The target is the antitoxin Xre/MbcA/ParS toxin-binding domain-containing protein from the Burkholderia cepacia complex.

Target sequence: MKRKGIETSIGTSGFGARPHDFEAFRKMGPLEQRSLIREGMQAIVVERVAKNLLHIPLRTLLSSLGLRNSTILRKISKNKRLSSAESDQIARVLSMFEHAVEVFEDEALAAEWALRPNIELAGLRPLDALDSQPSYDRVHDLLTRITFGLSI

Starting nanobody, numbered sequentially along the chain: QVQLQESGGGLVQAGGSLRLSCAASERLDSSYAVGWFRQGPGKEREFAAAIFGSGGYTYYADSVKGRFTISRDNDKNTVYLQMNSLKPDDTAVYYCAAARRRKRRRSIGGDREVYWGQGTQVTVSS

Modelled complex:
Amino acid sequence: MKRKGIETSIGTSGFGARPHDFEAFRKMGPLEQRSLIREGMQAIVVERVAKNLLHIPLRTLLSSLGLRNSTILRKISKNKRLSSAESDQIARVLSMFEHAVEVFEDEALAAEWALRPNIELAGLRPLDALDSQPSYDRVHDLLTRITFGLSI
Amino acid sequence: QVQLQESGGGLVQAGGSLRLSCAASERLDSSYAVGWFRQGPGKEREFAAAIFGSGGYTYYADSVKGRFTISRDNDKNTVYLQMNSLKPDDTAVYYCAAARRRKRRRSIGGDREVYWGQGTQVTVSS
Repeated sequence: MKRKGIETSIGTSGFGARPHDFEAFRKMGPLEQRSLIREGMQAIVVERVAKNLLHIPLRTLLSSLGLRNSTILRKISKNKRLSSAESDQIARVLSMFEHAVEVFEDEALAAEWALRPNIELAGLRPLDALDSQPSYDRVHDLLTRITFGLSI
Repeated sequence: QVQLQESGGGLVQAGGSLRLSCAASERLDSSYAVGWFRQGPGKEREFAAAIFGSGGYTYYADSVKGRFTISRDNDKNTVYLQMNSLKPDDTAVYYCAAARRRKRRRSIGGDREVYWGQGTQVTVSS
């Protein structure tokens, strides 16, 4: 059931072409997400993540992800796809945000948490800690610990 | 107050499988997140797997991804941990935990009520 509909819900227009593609991402398994990343998301998805999920300026999101403003803006204006590396960064943001929504049961709180410096991340914001696999894993572990109230 | 009871632990050879069960004394509806944690000899308790909602979203520690599967049966008020391809490093006491969001609180920092089971020993021999 978890992977049902992936090819029919995404394959015709590319991920990010529609405002509601984020719900489809929630239901993807790891291999489906890999295929999405390698194919490349529509560049407009970056703007939608910034505006609709995180409620921050696009420039701020690009800075956190280490993405060049001019490159991404040009891709958006020309309806181009992100590279696989750029898509991987967006996929990490989406996965972190979805986990945070499950933990806080509130999208606004999840966004606020993702933007707040955190002592458990050496003072980084969770959004800024997604640039390596170990730090990305650390963010998910932190969310699980918040859920279950564990002392470290 | 929810009471949790783990079962299904035991001795198994490396490469083998076990299925742990966590039975709850009352309904674990979608307001609960349920997780499995483990504590090996001389180690701190660590996260293994969690399931949120009525069976939708699952999260796994890297050390168990692809080998362990968490699931829930809402009709039986039971959460399972299927453990395949077991290794000696999986030897631990496995604990079930259930966390419920406190109503009327909207805060960062986890205002959930958390209930823990007593644990079940899993021993994987080489």

Every structure and binding outcome here is a computed prediction, not a measurement.

## Mutant 1: A50M and R112M

For the A50M/R112M mutant, predicted affinity holds steady. In CDR2, methionine 50 keeps alanine's contact with target F148 and also reaches T144 and T147. In CDR3, methionine 112 still touches target T147 but gives up arginine's salt bridge to E105 and hydrogen bonds to the E102 and V103 backbone. Added packing may offset lost polar contacts. Neither substitution is kept.

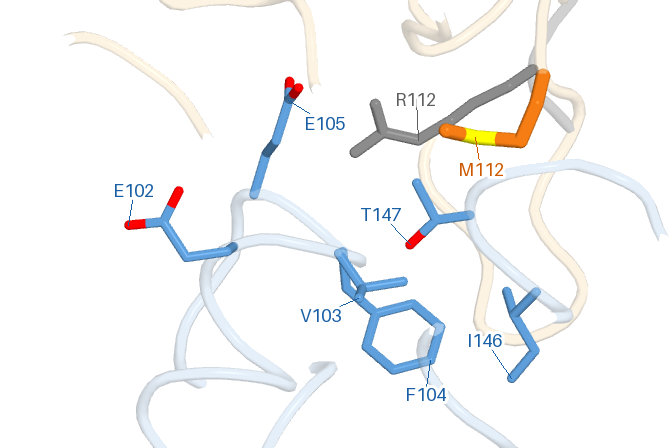
R112M near target E102, V103, E105 and T147, with the old side chain gray, the new one orange and target residues blue. Only one of the repeated predictions is pictured each time, with dashes for its possible hydrogen bonds; the text goes by what most predictions agree on, which may be fewer bonds.

## Mutant 2: V34I and F52Y

V34I and F52Y are modeled together, and they appear to enhance binding greatly. CDR1 residue 34 only grazes target F148, before and after. In CDR2, tyrosine 52 preserves phenylalanine's packing against target E102, V103 and T147, and now also contacts H99 and hydrogen-bonds to H99 and T147. A hydroxyl that finds polar partners without displacing the ring is the likelier explanation, though it is not tested alone. This mutant becomes the parent sequence.

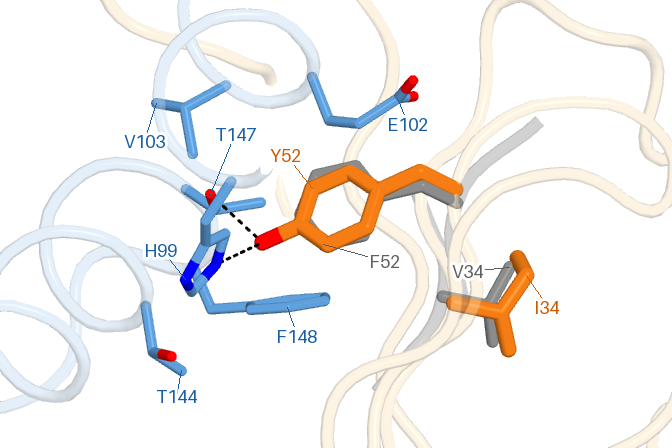
F52Y and V34I beside target H99, E102, V103, T147 and F148.

## Mutant 3: A99W and R102S

The predicted result for A99W with R102S, both in CDR3, is a large loss. In the parent sequence, the binder's small A99 lies against target T147 and F148, while its R102 has no lasting partner. The mutant cannot be placed reliably on the target. Crowding by tryptophan is a plausible cause, and the parent sequence stands.

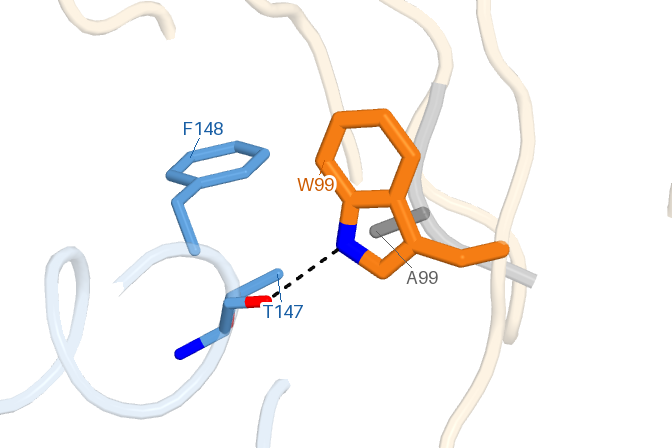
A99W next to target T147 and F148.

## Mutant 4: R101N and I108M

With R101N and I108M in CDR3, modeled binding shows a gain over the parent sequence. Asparagine 101 trades arginine's salt bridge to target E105 for a hydrogen bond to the V103 backbone. The flexible methionine 108 retains isoleucine's contacts with target F104, E112 and W113 and extends to L109 and R116, while binder A99 loses touch with T147. Either the short polar anchor or the wider packing could be responsible. Both substitutions carry forward.

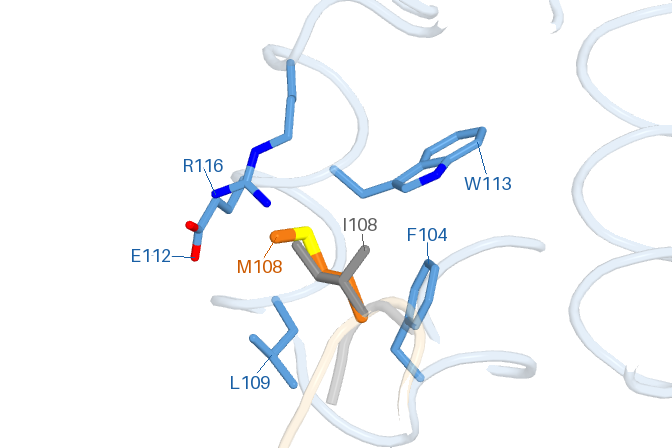
I108M among target F104, L109, E112, W113 and R116.

## Mutant 5: Y52H and G55R

Predicted affinity declines for the CDR2 pair Y52H and G55R. Histidine 52 still meets target E102 and T147, but lacks tyrosine's hydrogen bonds and its packing against H99 and V103. Arginine 55 puts a positive charge near target R26, which glycine only brushed. Binder Y57 and Y59 also lose contact with target H99 and H140, respectively. Both the shorter ring and charge repulsion may contribute, and neither is retained.

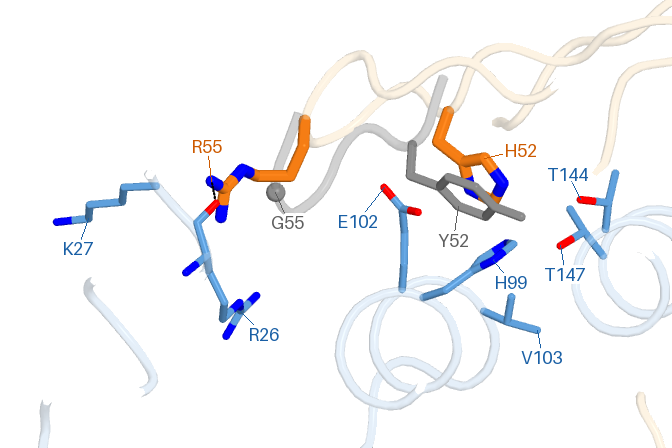
Y52H and G55R with target R26, H99, E102, V103 and T147.

## Mutant 6: A99W

Modeled alone, A99W appears to impair binding severely. Alanine rests against target F148 in the parent sequence, whereas tryptophan leaves the complex without a dependable arrangement. This substitution is therefore enough to produce a loss like that of mutant 3, probably because the indole ring does not fit where a methyl group did. Alanine stays.

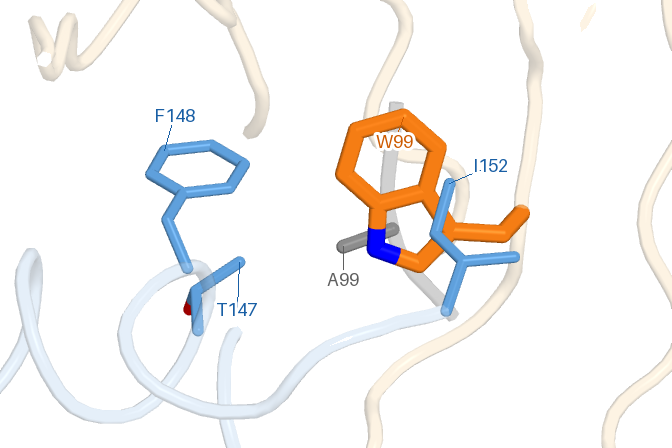
A99W near target T147, F148 and I152.

## Mutant 7: Y57K

The computed verdict on Y57K is a gain. In CDR2, tyrosine lay against target H99 and E102, whereas lysine forms a salt bridge with E98 on the same helix. Elsewhere, binder A99 regains target T147 and binder M108 lets go of target L109. The improvement belongs to this single substitution, and suggests that the acidic side of the helix suits a positive charge better than a ring. Y57K joins the parent sequence.

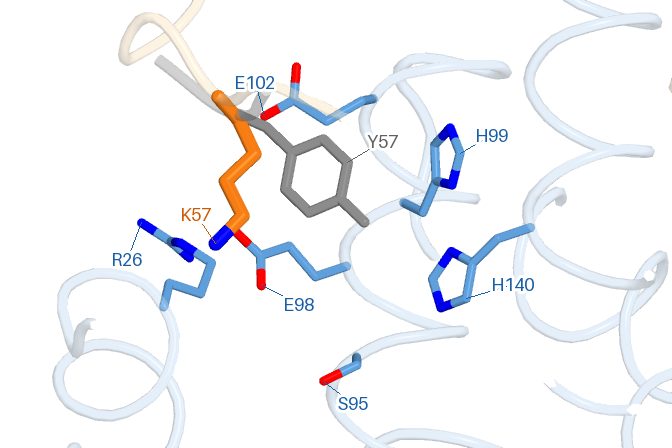
Y57K beside target E98, H99 and E102.

## Mutant 8: A99W and N101R

For A99W with N101R, predicted binding shows a loss relative to the parent sequence. The nanobody adopts a different pose. Tryptophan 99 leaves alanine's place at target T147 and F148 for the chain's end, touching S151 and I152 and hydrogen-bonding to the S151 backbone. Arginine 101 lacks asparagine's bond to the target V103 backbone and merely skims F148 and G149. The tryptophan seemingly finds room only when the binder shifts. The mutant is set aside.

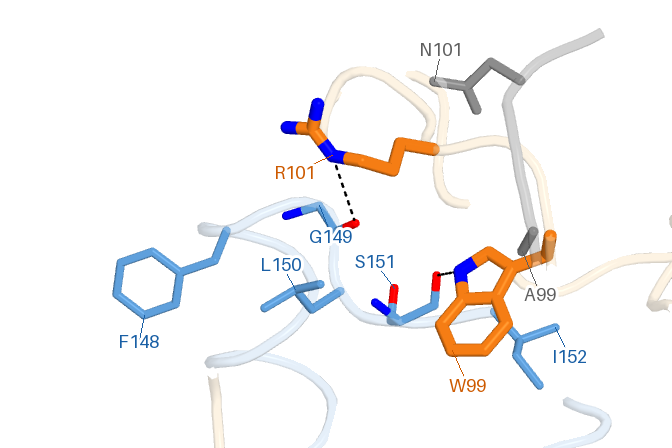
A99W and N101R near target F148 through I152, with the old binder laid onto the new pose.

## Mutant 9: G35E and V114R

With G35E and V114R, modeled affinity falls sharply. In the parent sequence, CDR1 G35 lightly touches target F148 and CDR3 V114 lies against it. No trustworthy pose emerges for the mutant. Both substitutions bring larger, charged side chains toward a hydrophobic ring, which probably costs space and favorable contact with water, though their effects cannot be separated. Neither is kept.

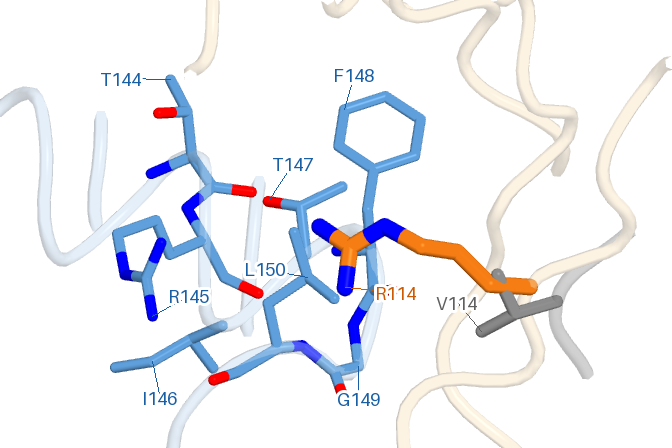
V114R near target T147, F148 and L150, with the mutant laid onto the earlier design's pose.

## Mutant 10: A99W and M108I

In the model, A99W with M108I appears to weaken binding greatly. The parent sequence sets A99 against target T147 and F148, and M108 against target F104, E112, W113 and R116. The mutant's placement is too uncertain to assign contacts. Since A99W caused a similar loss alone, there is no need to blame the isoleucine. The parent sequence is unchanged.

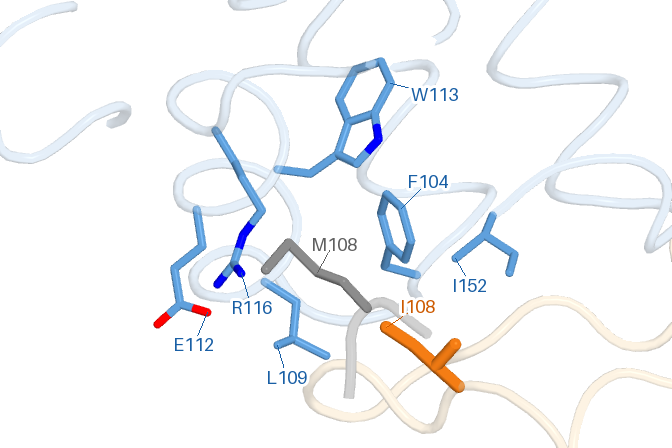
M108I by target F104, E112, W113 and R116, with the mutant laid onto the earlier design's pose.

## Mutant 11: M108I

The prediction for M108I alone is no change. Isoleucine covers the same target residues as methionine, F104, E112, W113 and R116, and adds L109. This patch seems to accept either hydrophobic side chain. That points toward R101N as the source of mutant 4's gain, although the parent sequence has since changed. Methionine stays.

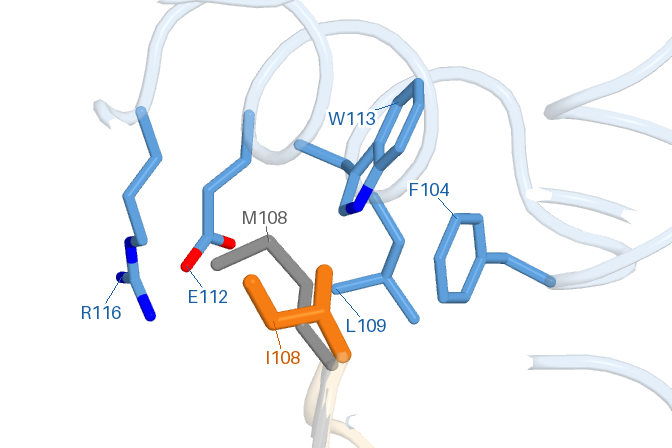
M108I against target F104, L109, E112, W113 and R116.

## Mutant 12: R102S and G109Y

For R102S with G109Y, computed binding is on a par with the parent sequence. Binder position 102 has no persistent target contact as arginine or serine. At CDR3 position 109, where glycine had none either, tyrosine hydrogen-bonds to target R116 and touches I152. The contacts do not explain why these additions bring no benefit. Neither substitution is adopted.

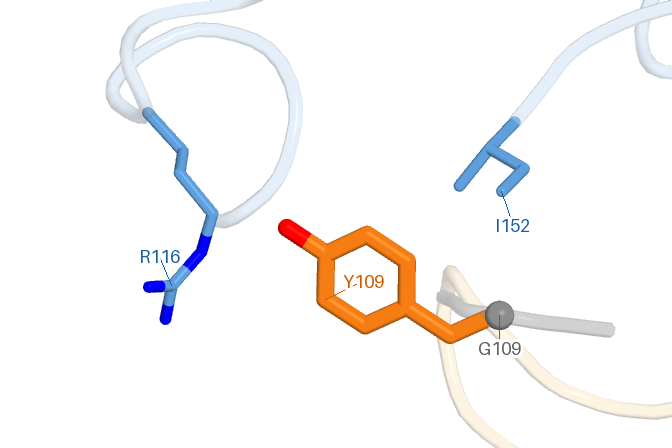
G109Y with target R116 and I152.

## Mutant 13: S107T and R112K

Predicted affinity stays about level for S107T with R112K, both in CDR3. Threonine 107, like serine, makes only glancing contact with target L109. Lysine 112 keeps arginine's packing against target I146 and T147 and its hydrogen bond to the V103 backbone, losing the one to the I146 backbone. Together with mutant 1, this suggests some tolerance among long side chains here. The parent sequence stands.

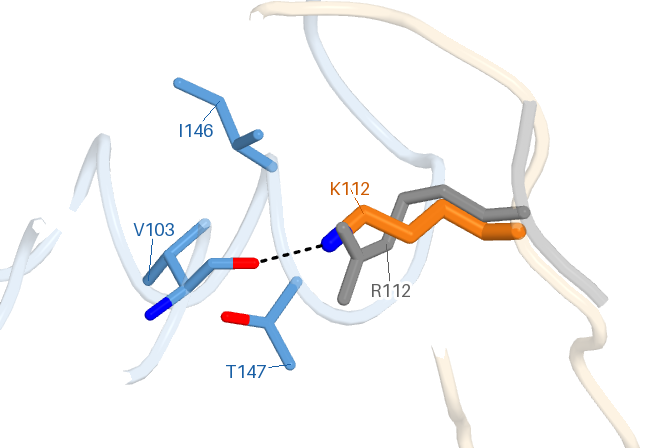
R112K beside target V103, I146 and T147.

## Mutant 14: S31K and Y59N

Modeled together, S31K and Y59N appear to impair binding substantially. CDR1 lysine 31 only grazes target E105, as serine did, and forms no salt bridge. In CDR2, asparagine 59 replaces tyrosine's broad contact across target H99, H140 and T144 with a hydrogen bond to T144. Binder Y52 also loses touch with target V103. Removing the ring is the likelier cause, as a small amide cannot cover the same surface. Both substitutions are dropped.

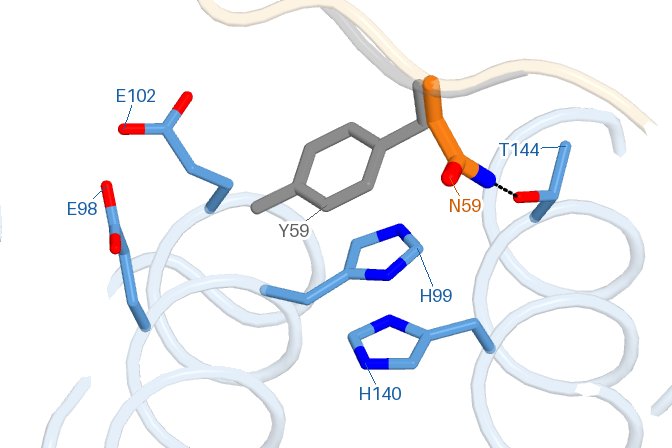
Y59N near target H99, H140 and T144.

## Mutant 15: A99W

The predicted outcome for A99W alone, now in the parent sequence carrying K57, is a large loss. Alanine's contacts with target T147 and F148 again give way to an unresolved binding arrangement. The salt bridge at binder position 57 apparently cannot compensate for bulk here, and alanine remains.

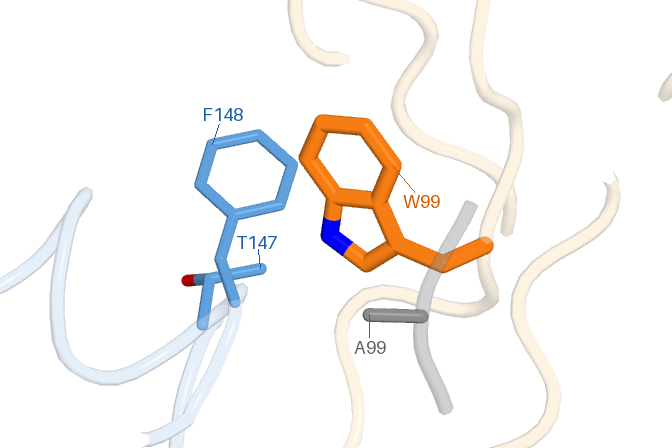
A99W alongside target T147 and F148.

## Mutant 16: Y52I and E113P

For Y52I with E113P, modeled binding falls far below the parent sequence. Isoleucine 52 touches target E102, T144 and T147, but loses tyrosine's hydrogen bonds and its contacts with H99 and V103. CDR3 position 113 has no regular target partner either way, though proline could reshape the loop.

Binder N101 and R112 lose their bonds to the target V103 and I146 backbone, respectively. Binder A33 gains contact with target F148, and R112 a salt bridge to E105, evidently without making up the difference. The result fits a preference for tyrosine 52 without isolating it. Neither substitution is kept.

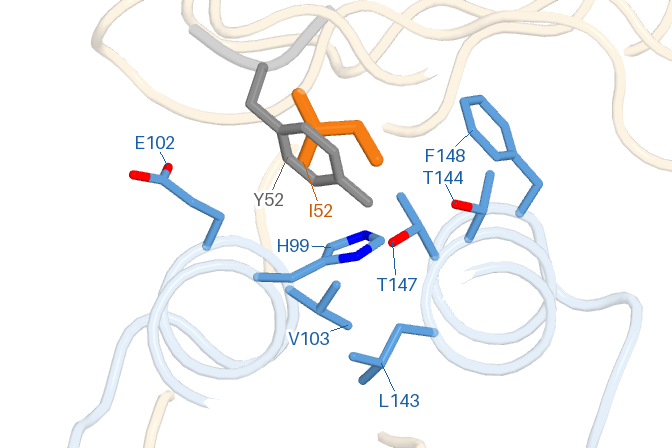
Y52I among target H99, E102, V103, T144 and T147.

## Mutant 17: I34F and G35L

Predicted affinity drops steeply with I34F and G35L. Both CDR1 positions lie just within reach of target F148 in the parent sequence, and the mutant yields no credible complex. Both new side chains are hydrophobic, so together with mutant 9 this suggests that size near F148 is a problem even without charge. Disturbed packing inside the nanobody is also possible. The parent sequence is retained.

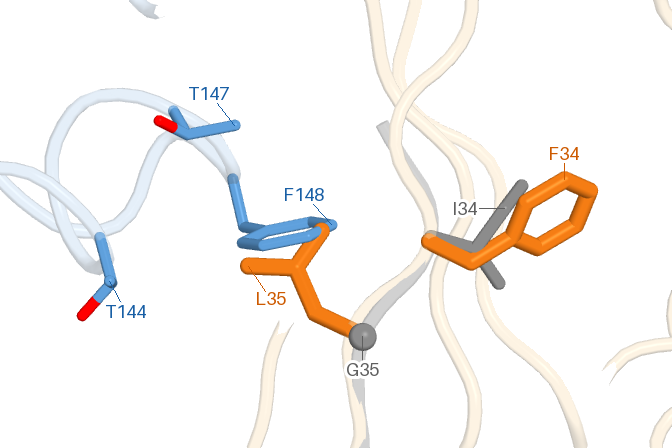
G35L and I34F near target T144, T147 and F148, with the mutant laid onto the earlier design's pose.

## Mutant 18: G109Y

G109Y is modeled alone and appears to leave binding unaffected. Tyrosine reaches target I152, which glycine did not, but the hydrogen bond to target R116 seen in mutant 12 is absent. Contact with the target's last residue, which may be mobile, seems to add little. Glycine stays.

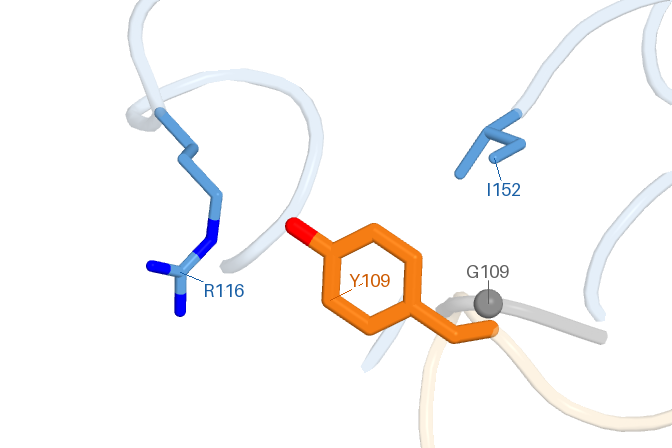
G109Y near target R116 and I152.

## What the predictions favor

The best design is mutant 7, carrying V34I, F52Y, Y57K, R101N and I108M. It is predicted to bind far better than the starting nanobody, with a confidently modeled interface.

Final sequence: QVQLQESGGGLVQAGGSLRLSCAASERLDSSYAIGWFRQGPGKEREFAAAIYGSGGKTYYADSVKGRFTISRDNDKNTVYLQMNSLKPDDTAVYYCAAARNRKRRRSMGGDREVYWGQGTQVTVSS

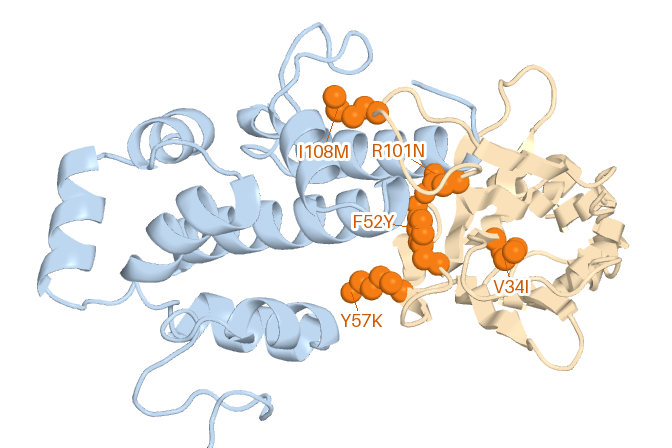
The final complex, with the target pale blue, the binder pale orange and side chains that differ from the start as orange spheres.

The predictions favor a close, nonpolar fit around target F148. Binder F37, A50, A97, A99 and V114 surround that ring, while framework F37 and W116 meet target L150 and F47 meets T144. Position 99 does best as a small alanine, and every mutant enlarging G35 fares much worse, although each also carries another substitution.

Along the target helix bearing E98, H99, E102 and V103, the models favor rings combined with well-placed polar groups. Binder Y52 packs and hydrogen-bonds between target H99 and T147, Y59 spans H99, H140 and T144, S54 bonds to E102, and K57 pairs with E98. In CDR3, asparagine 101 and a long side chain at 112 engage the target V103 backbone, while methionine or isoleucine at 108 covers the target's F104 and W113 patch.

The changes to avoid, by these predictions, are added bulk or charge around target F148, replacement of the tyrosines at binder positions 52 and 59, and possibly a positive charge facing target R26. Extra contact from binder position 109 brings no predicted gain.